The target is an EAL domain-containing protein from Enterobacteriaceae, and the sequence given here may be just one of its domains.

Target sequence: MLRLQPIYSVTKRIIHGYEVLSGPLPAQDCETFFSSLSAASHQTLLVQQLNIIKQRNDYSRYYLNLPVALLSDMFAIEQLLPELHNNIIIELQDPENISRLSPSAARVLNHNLNLIRANDIPIWLDDIAPALFDDVSSLLFKFDGIKIDKHAFWTLSETPEHLRQFIYDCHTLTQNVTVEGIENIQQQRVATRCGANFLQGFLWPEIHIQHPYLFTYCYP

The binder is a 68-residue minibinder with two helices.

Starting binder sequence: MLTEEEIIKSNIKMAKDQIKSLKKLYKKAVKSGNEEKAKYFKNQYKLQKPIFKFIIKRGKELLEELKK

The two are predicted to dock like this:
């Protein structure tokens, strides 16, 4: 099952696009599949996701998740690039793994990020929290957006001035900030007042695409 | 909006095209003399082709089920 999570634009007051996620898989293969997911298997998942999105034939933006492991693989992007249409936005899924790269892998990551951008595909950082901010701020690559993790949002919003400051800090790195984990209208109001550009969470219902026979993956 | 049959046929076509793309990437790398890239795509072809062939096989089975 493919899941599309809506991303709400604060200024336009519309659904701007969707994050592309895969749904639940048969449980019997979860642990084995997850622990053995190769770059090759991940490529096949990504092209299947892109083919399903293409069948929707709309003007929405679609956020596709890529892990650091794939992005630091020397030639991995060459197969994928022809499938990335102008409505695709890439999310770097696991930014905490950037600082763990060898110098040579970090150069490959930077090369691949610049190759994607050279094809007019925007790149966002996912899963950002205060603990990771200093590492992210030291990166030379300038991302097109940042997504603040839902747990960071929930903690920071207990003191709205802390949330406002963190969103401001993210804006020193990029013009676009999404806040994740919006589950009710009061959270929407807080995140909006604190300067979020986009909002995401269970307040907006997911769209489920019921052709899961092509997606036999287990997710943690 | 596409029908269920059109969606299945599109997925079969995608899988066939991906196998061809990997082979083309390999041949291009060999022709350019890039041994490292040729080795990479030869390996990706070996790893990904069985997965795409499974998608094609499953898609054909689903098309037969639709015929009732």
């Amino acid at each position: 099952m493919l899941r599309l999570q809506p991303i709400y634009s604060v200024t336009k007051r519309i659904i701007h696009g969707y994050e592309v996620l895969s749904g639940p898989l048969p449980a019997q293969d979860c642990e084995t599949f997850f622990s053995s997911l190769s770059a090759a298997s991940h490529q096949t998942l990504l092209v299947q996701q892109l083919n399903i999105i293409k069948q929707r034939n709309d003007y929405s933006r679609y956020y596709l998740n890529l892990p650091v492991a794939l992005l630091s693989d020397m030639f991995a992007i060459e197969q994928l690039l022809p499938e990335l249409h102008n409505n695709i936005i890439i999310e770097l899924q696991d930014p905490e793994n950037i600082s763990r790269l060898s110098p040579s892998a970090a150069r490959v990551l930077n090369h691949n990020l610049n190759l994607i951008r050279a094809n007019d595909i925007p790149i966002w950082l996912d899963d950002i929290a205060p603990a990771l901010f200093d590492d992210v701020s030291s990166l030379l690559f300038k991302f097109d957006g940042i997504k603040i993790d839902k747990h960071a949002f929930w903690t920071l919003s207990e003191t709205p001035e802390h949330l406002r400051q963190f969103i401001y800090d993210c804006h020193t790195l990029t013009q676009n900030v999404t806040v994740e984990g919006i589950e009710n209208i009061q959270q929407q109001r807080v995140a909006t007042r604190c300067g979020a550009n986009f909002l995401q969470g269970f307040l907006w219902p997911e769209i489920h695409i019921q052709h899961p026979y092509l997606f036999t993956y287990c997710y943690p | 909006m596409l029908t269920e049959e059109e969606i299945i046929k599109s997925n079969i076509k995608m899988a066939k095209d991906q196998i061809k793309s990997l082979k083309k990437l390999y041949k291009k790398a060999v022709k350019s003399g890039n041994e490292e890239k040729a080795k990479y795509f030869k390996n990706q072809y070996k790893l990904q082709k069985p997965i795409f062939k499974f998608i094609i096989k499953r898609g054909k089975e689903l098309l037969e089920e639709l015929k009732k």

The site spans two helical stretches of the target, Leu37 to Arg56 and Ala76 to Glu83, along with loop residues at Asp73 and Phe75 and between Gln210 and Tyr217. All structures and effects described here are predictions from a model, and none has been checked by experiment. Each step edits the working design, the best so far, and is compared with it.

What does I7M+G59A+L62F do, with one edit in the first helix and two in the second? Predicted binding is stronger, and this becomes the working design. Binder Met7 gives up the contact Ile7 made with target His211, while Phe62 rests against target Tyr213 as Leu62 did. Ala59, like the glycine before it, has no lasting target contact. Alanine may steady the helix, but the contacts do not explain the gain.

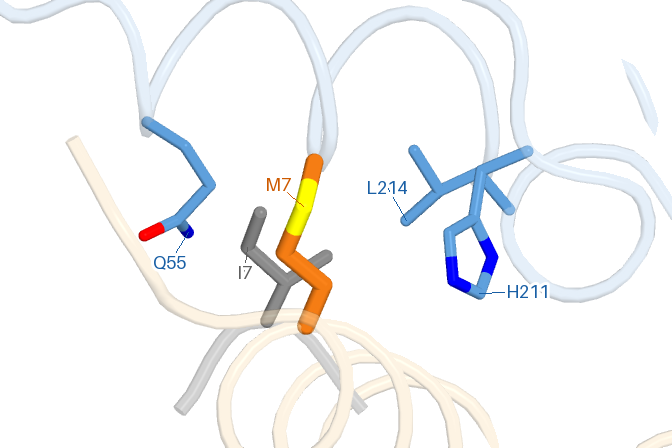
I7M near target Gln55, His211 and Leu214, with the old side chain gray, the new one orange and target residues blue. The close-ups each come from a single predicted structure, whose polar contacts are dashed; the description keeps to bonds found in a majority of the models.

How does F41L+I55L fare in the second helix? It is a much poorer predicted binder, with no reliable placement on the target. Binder Phe41 lay against target Phe75, and Ile55 against target Gln48. Both replacements are still hydrophobic, so the loss of a ring or a shift in branching may matter.

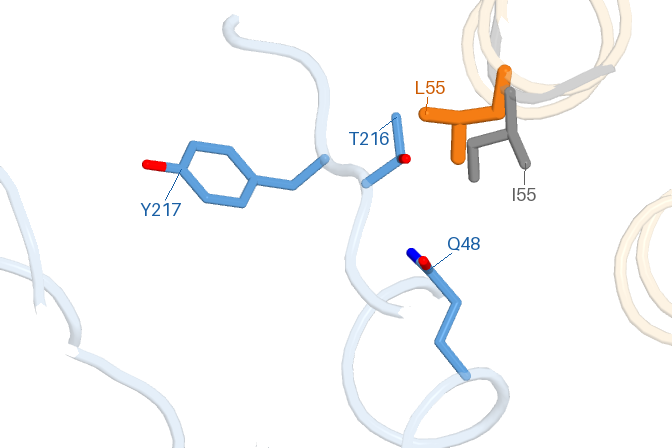
I55L with target Gln48, Thr216 and Tyr217, the variant overlaid on the earlier pose.

What follows from N11D+Q18P in the first helix? Predicted binding is about the same, and the working design stays. Binder Asn11 only grazed the target, while Gln18 hydrogen-bonded to target Gln79 and Glu83. The variant docks elsewhere, with Asp11 forming a salt bridge to target Arg189 and Pro18 meeting target Arg13 and Ile14. The tie therefore does not show that the original site tolerates these edits, especially a helix-disrupting proline.

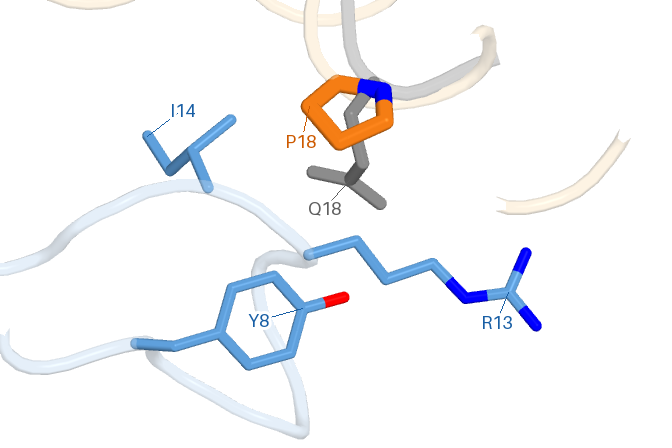
Q18P with target Tyr8, Arg13 and Ile14, the old binder overlaid on the new pose.

What is the effect of I8F+Y40L+F52E, spread over both helices? The combination is predicted to be very harmful, and its position is uncertain. Binder Ile8 touched target Tyr213, Tyr40 covered target Asp73, Phe75 and Ala76, and Phe52 sat on target Thr44 and Val47. Putting a charged glutamate beside valine is a plausible cost, as is losing the tyrosine ring.

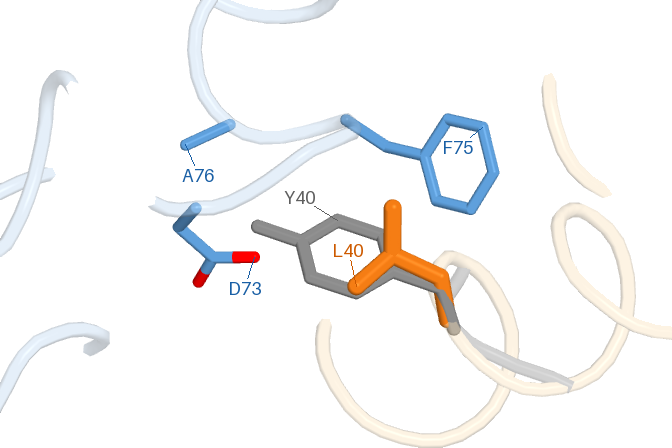
Y40L with target Asp73, Phe75 and Ala76, the variant overlaid on the earlier pose.

How does Q48E+F54Y in the second helix compare? Predicted binding is far weaker, with no dependable docking. Binder Gln48 lay over target Ala40 and Thr44 and hydrogen-bonded to target Gln79, while Phe54 touched target Thr216. Glutamate keeps glutamine's shape but trades a hydrogen-bond donor for a charge, which may be costly to bury. The added hydroxyl at 54 could also contribute.

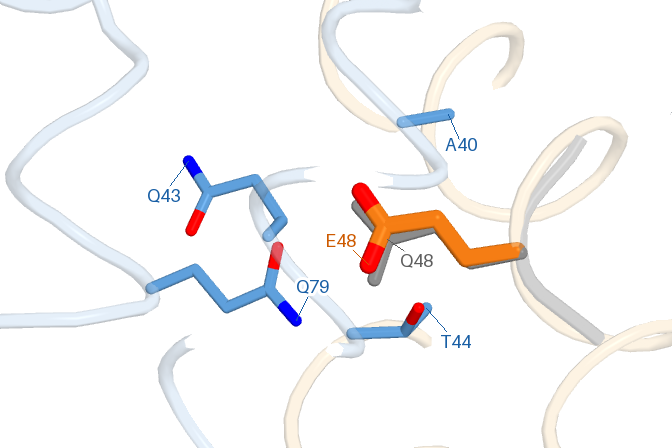
Q48E with target Ala40, Gln43, Thr44 and Gln79, the variant overlaid on the earlier pose.

What happens with Q18R+F62L, one edit in each helix? The result is a better predicted binder, and both edits are carried forward. Binder Arg18 keeps glutamine's contacts with target Val47 and Gln79, adds hydrogen bonds to target Gln43 and the Gln79 backbone, and turns the link to target Glu83 into a salt bridge. Position 62, leucine again, still meets target Tyr213. Elsewhere, binder Asn11 and Tyr40 gain hydrogen bonds to target Asn51 and Asp73, respectively. Arginine's reach and charge are the likely explanation, though it is not tested alone.

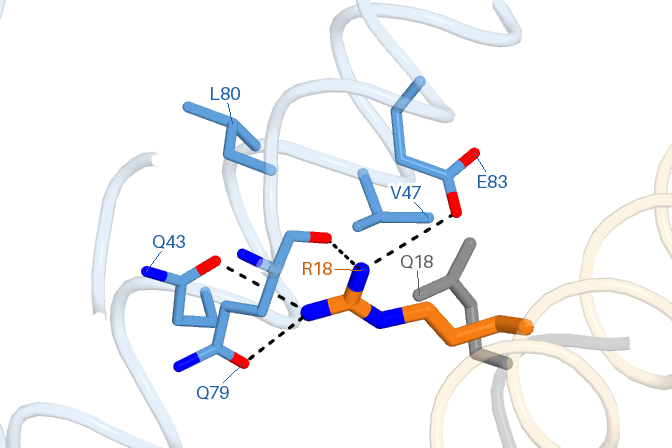
Q18R with target Gln43, Val47, Gln79, Leu80 and Glu83.

What about R58K in the second helix? It is predicted to be harmless, with no clear benefit, so the working design keeps arginine. Binder Arg58 has no persistent target contact at this stage, and Lys58 only brushes target Tyr213. Exchanging one long, positive side chain for another seems to matter little here.

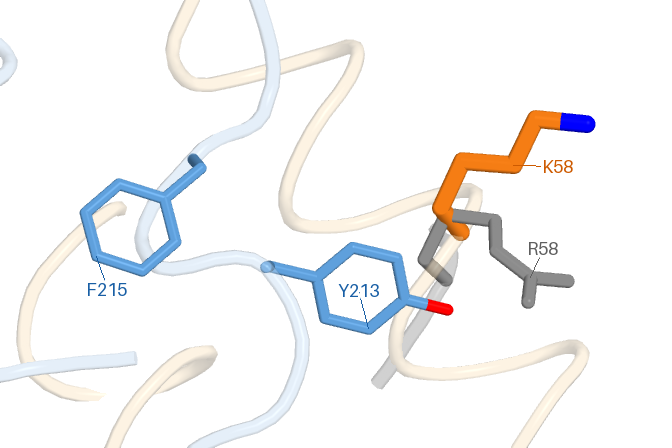
R58K with target Tyr213 and Phe215.

What does I8N do in the first helix? It is predicted to be helpful and joins the working design. Binder Ile8 simply leaned on target Tyr213, whereas Asn8 hydrogen-bonds to it. The same tyrosine gains a contact with binder Asn11 and a hydrogen bond to the backbone of binder Ala59. Farther away, Tyr40 bonds to the target Ala76 backbone. This lone edit earns the credit, probably because a small amide engages the tyrosine's polar side and lets neighbors settle around it.

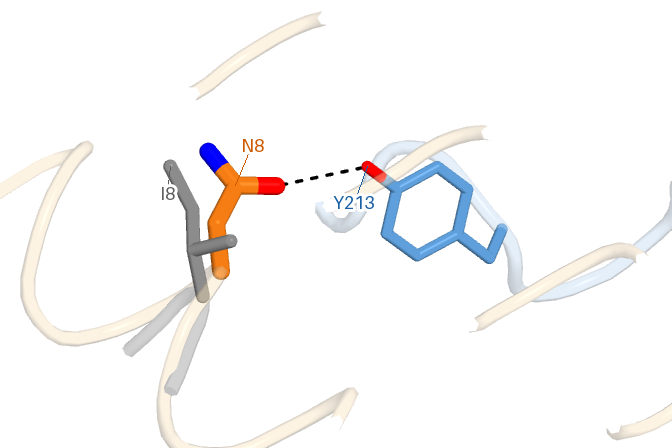
I8N with target Tyr213.

How does L2N+K37L+Q44M fare, in the opening loop and second helix? Predicted binding is much weaker, and the binder moves to another surface. Binder Leu2 loses target Gln55, Lys37 loses its packing on target Phe75 and salt bridge to Glu78, and Gln44 loses its hydrogen bond to target Gln79. Leu37 instead meets target Pro130, and Met44 skims target Asp169. The two polar links may have helped fix the original placement.

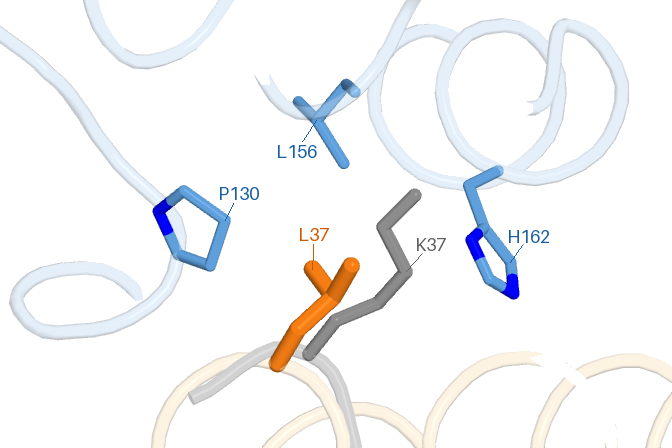
K37L with target Pro130, Leu156 and His162, the old binder overlaid on the new pose.

What comes of Y40V+I51W in the second helix? The variant is a far poorer predicted binder and cannot be placed with confidence. Binder Tyr40 packed against target Phe75 and hydrogen-bonded to target Asp73, Gln79 and the Ala76 backbone, a role for which valine lacks both reach and a polar group. Binder Ile51 fitted against target Thr44 and Tyr217, where tryptophan may be too bulky.

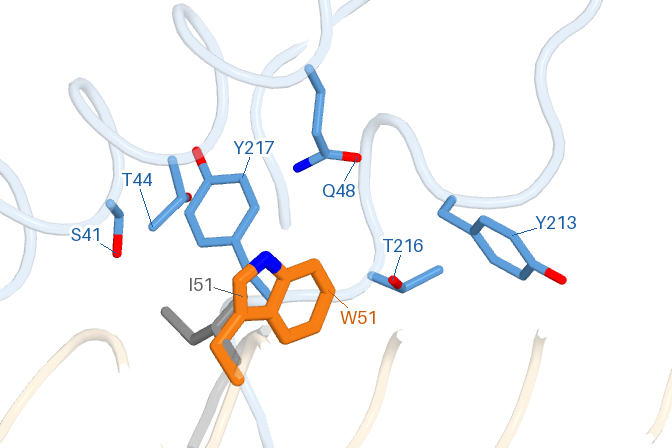
I51W with target Ser41, Thr44, Gln48, Tyr213, Thr216 and Tyr217, the variant overlaid on the earlier pose.

And L25N+Y40V, one edit in each helix? Predicted binding drops sharply, leaving no trustworthy pose. Binder Leu25 lay against target Gln79, and asparagine offers less nonpolar surface there. Y40V again removes the ring and hydroxyl beside target Asp73 and Phe75. Its presence in both setbacks makes it a suspect without clearing its partners.

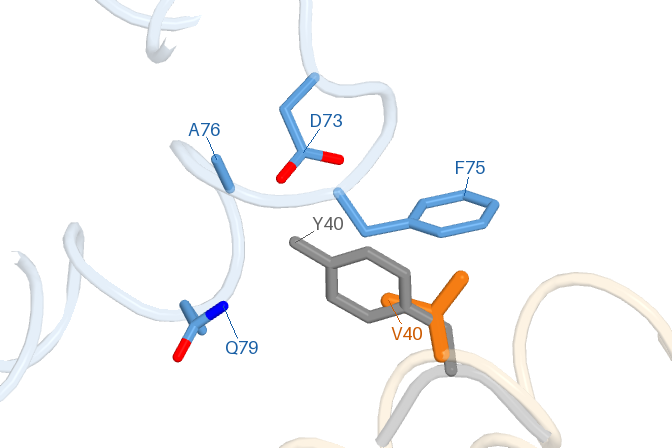
Y40V with target Asp73, Phe75, Ala76 and Gln79, the variant overlaid on the earlier pose.

What does L2Y+M14Q+I55F bring, across the loop and both helices? It is predicted to be highly harmful, and the docking is unresolved. Binder Leu2 touched target Gln55, Met14 covered target Val47 and Asn51, and Ile55 touched target Gln48. The new rings may crowd these spots, while glutamine is probably a worse partner for valine than methionine is.

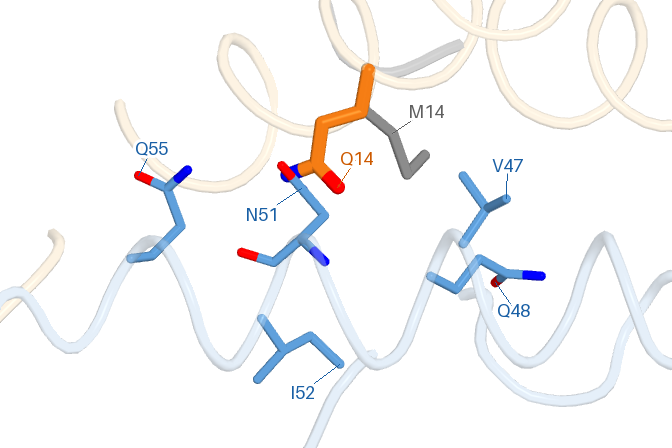
M14Q with target Val47, Gln48, Asn51, Ile52 and Gln55, the variant overlaid on the earlier pose.

How does M14V+F41Y compare, with an edit in each helix? Predicted binding is substantially weaker. The shorter binder Val14 retains target Asn51 but no longer reaches Val47. Binder Tyr41 hydrogen-bonds to target Glu78 but loses the packing Phe41 had on Phe75. The salt bridge from binder Arg18 to target Glu83 also disappears, as does the bond from Gln44 to target Gln79. The new hydrogen bond and some added packing by binder Met7 and Leu62 apparently cannot offset these losses.

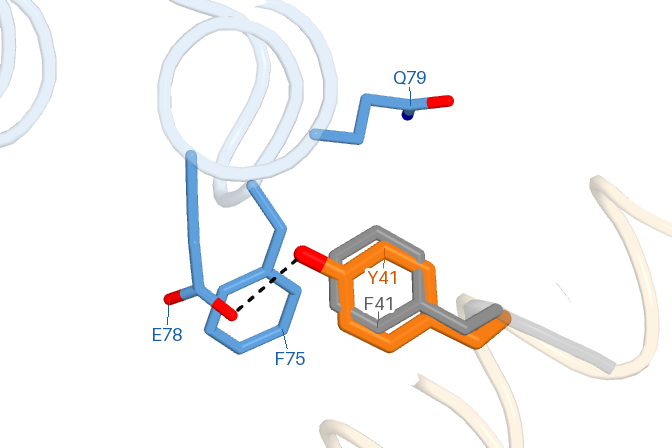
F41Y with target Phe75, Glu78 and Gln79.

What is the result of I51M+F52L+A59S in the second helix? This is a much poorer predicted binder. Binder Met51 keeps target Tyr217 but exchanges Thr44 for Ala40 and Ser41. Leu52 hardly reaches target Thr44 and misses Val47, both of which Phe52 covered. Ser59 loses alanine's hold on target Tyr213, and the hydrogen bonds from binder Asn8 to Tyr213 and Asn11 to target Asn51 go too. These conservative-looking edits together seem to loosen the fit across both helices.

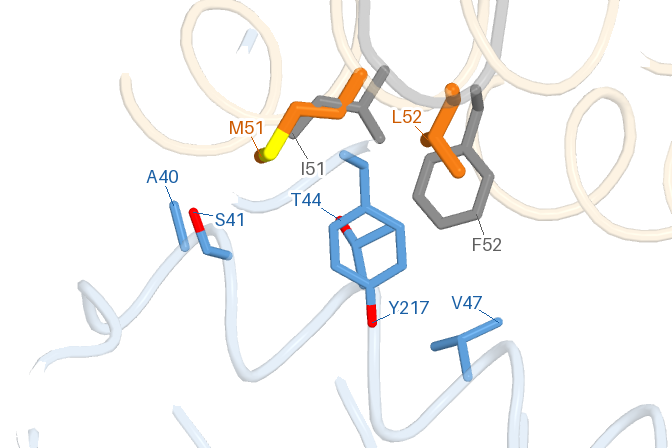
I51M+F52L with target Ala40, Ser41, Thr44, Val47 and Tyr217.

How does L22A+Y40H+R58L fare across the two helices? Predicted binding is far weaker, without a credible placement. Binder Leu22 only grazed target Gln79, and Arg58 had come to rest on target Tyr213. Histidine at 40 is aromatic and polar, but may be too short to reproduce tyrosine's bonds to target Asp73 and Gln79. The other edits could share the blame.

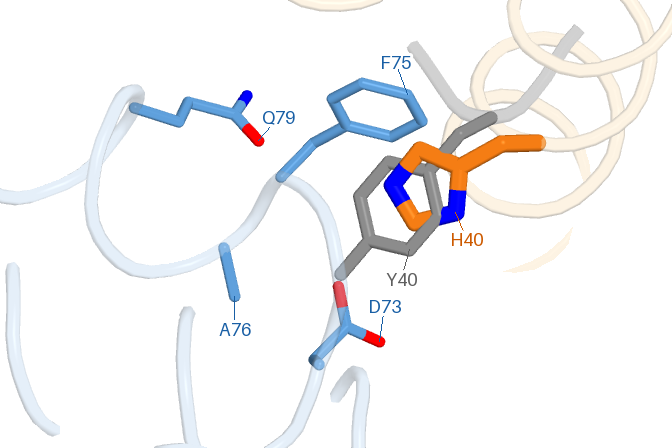
Y40H with target Asp73, Phe75, Ala76 and Gln79.

What happens with E36L+Q44D+L47Y in the second helix? The set is predicted to be very harmful, and no clear pose emerges. Binder Glu36 touched target Phe75, Gln44 bonded to target Gln79, and Leu47 sat against target Leu37 and Ala40. Aspartate may fall short of its partner, and tyrosine may fit that small nonpolar patch badly.

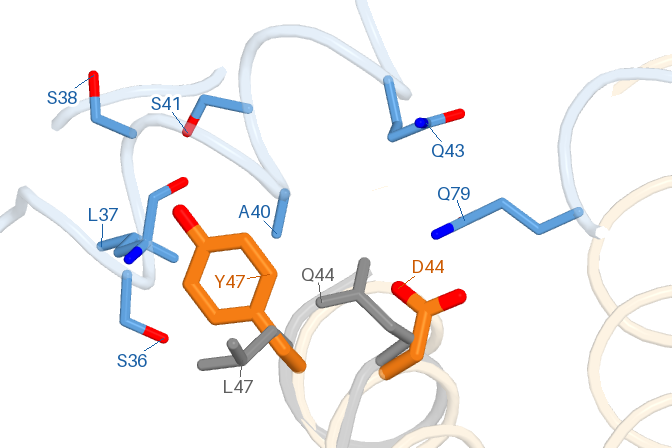
Q44D+L47Y with target Ser36, Leu37, Ser38, Ala40, Ser41, Gln43 and Gln79, the variant overlaid on the earlier pose.

What does M7H+Y40N+L47M do across both helices? Predicted binding falls steeply, and the placement is unreliable. Binder Met7 had only faint contact with target Gln210 and His211, so the other positions are likelier causes. Asn40 can hydrogen-bond but has no ring to lay against target Phe75, and Met47 changes the shape presented to target Leu37 and Ala40.

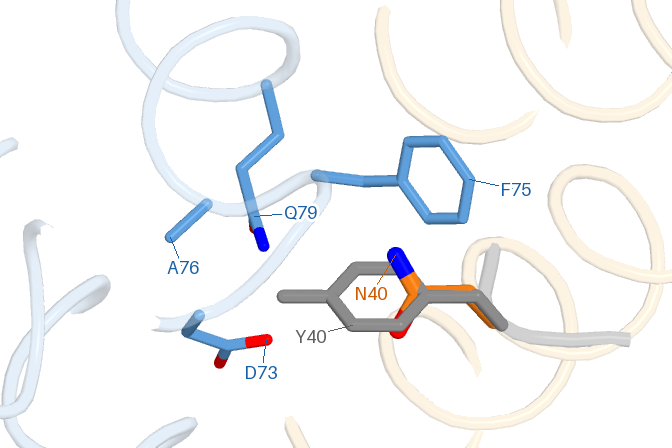
Y40N with target Asp73, Phe75, Ala76 and Gln79, the variant overlaid on the earlier pose.

What follows from K37I+L47W in the second helix? The variant is a far poorer predicted binder and docks in a different place. Binder Ile37 meets target Pro130, Thr155, Leu156 and His162 in place of Phe75 and Glu78, while Trp47 makes no sustained contact to replace leucine's. As with K37L, losing the salt bridge accompanies a move toward Pro130, although neither edit is tested alone.

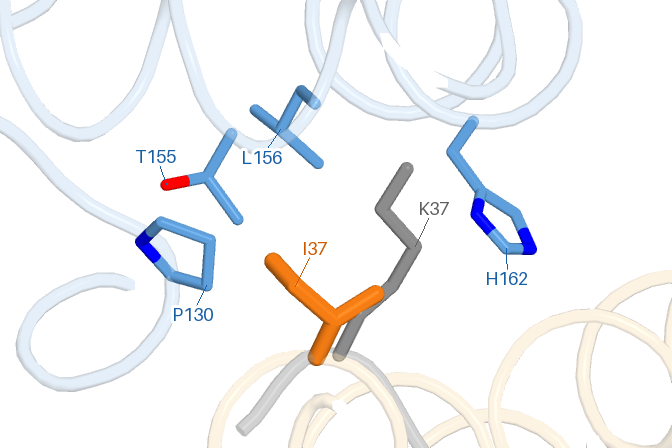
K37I with target Pro130, Thr155, Leu156 and His162, the old binder overlaid on the new pose.

The best design overall is the working design reached with I8N, which carries I7M+I8N+Q18R+G59A relative to the start. Its predicted binding is much stronger than the starting design's, and its interface is modelled with confidence.

Final binder sequence: MLTEEEMNKSNIKMAKDRIKSLKKLYKKAVKSGNEEKAKYFKNQYKLQKPIFKFIIKRAKELLEELKK

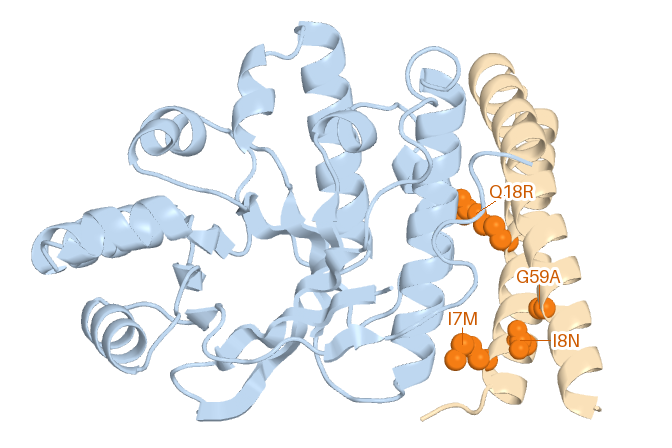
The final complex, with the target pale blue, the binder pale orange and side chains that differ from the start as orange spheres.

For this target, the predictions favor well-placed polar groups around closely fitted nonpolar side chains. The clearest preference is for a small amide at binder position 8, bonding to target Tyr213, with Ala59 and Leu62 alongside. They also favor long, positive side chains at the target's glutamates: Arg18 for Glu83 and Lys37 for Glu78. Binder Tyr40 supplies both a ring for target Phe75 and hydrogen bonding to Asp73, with Phe41 packing beside it. Neutral amides at binder 44 and 48 suit target Gln79, while Ser10 and Asn11 bond to target Asn51.

Binder Met14, Leu47, Ile51, Phe52 and Ile55 cover the target helix from Leu37 to Asn51, and the predictions favor keeping their shapes. They argue against replacing Tyr40, making 37 hydrophobic, placing acids at 44, 48 or 52, shrinking 14 or 52, or adding large rings at 47, 51 or 55. These cautions all come from combined edits, so each individual one remains an inference.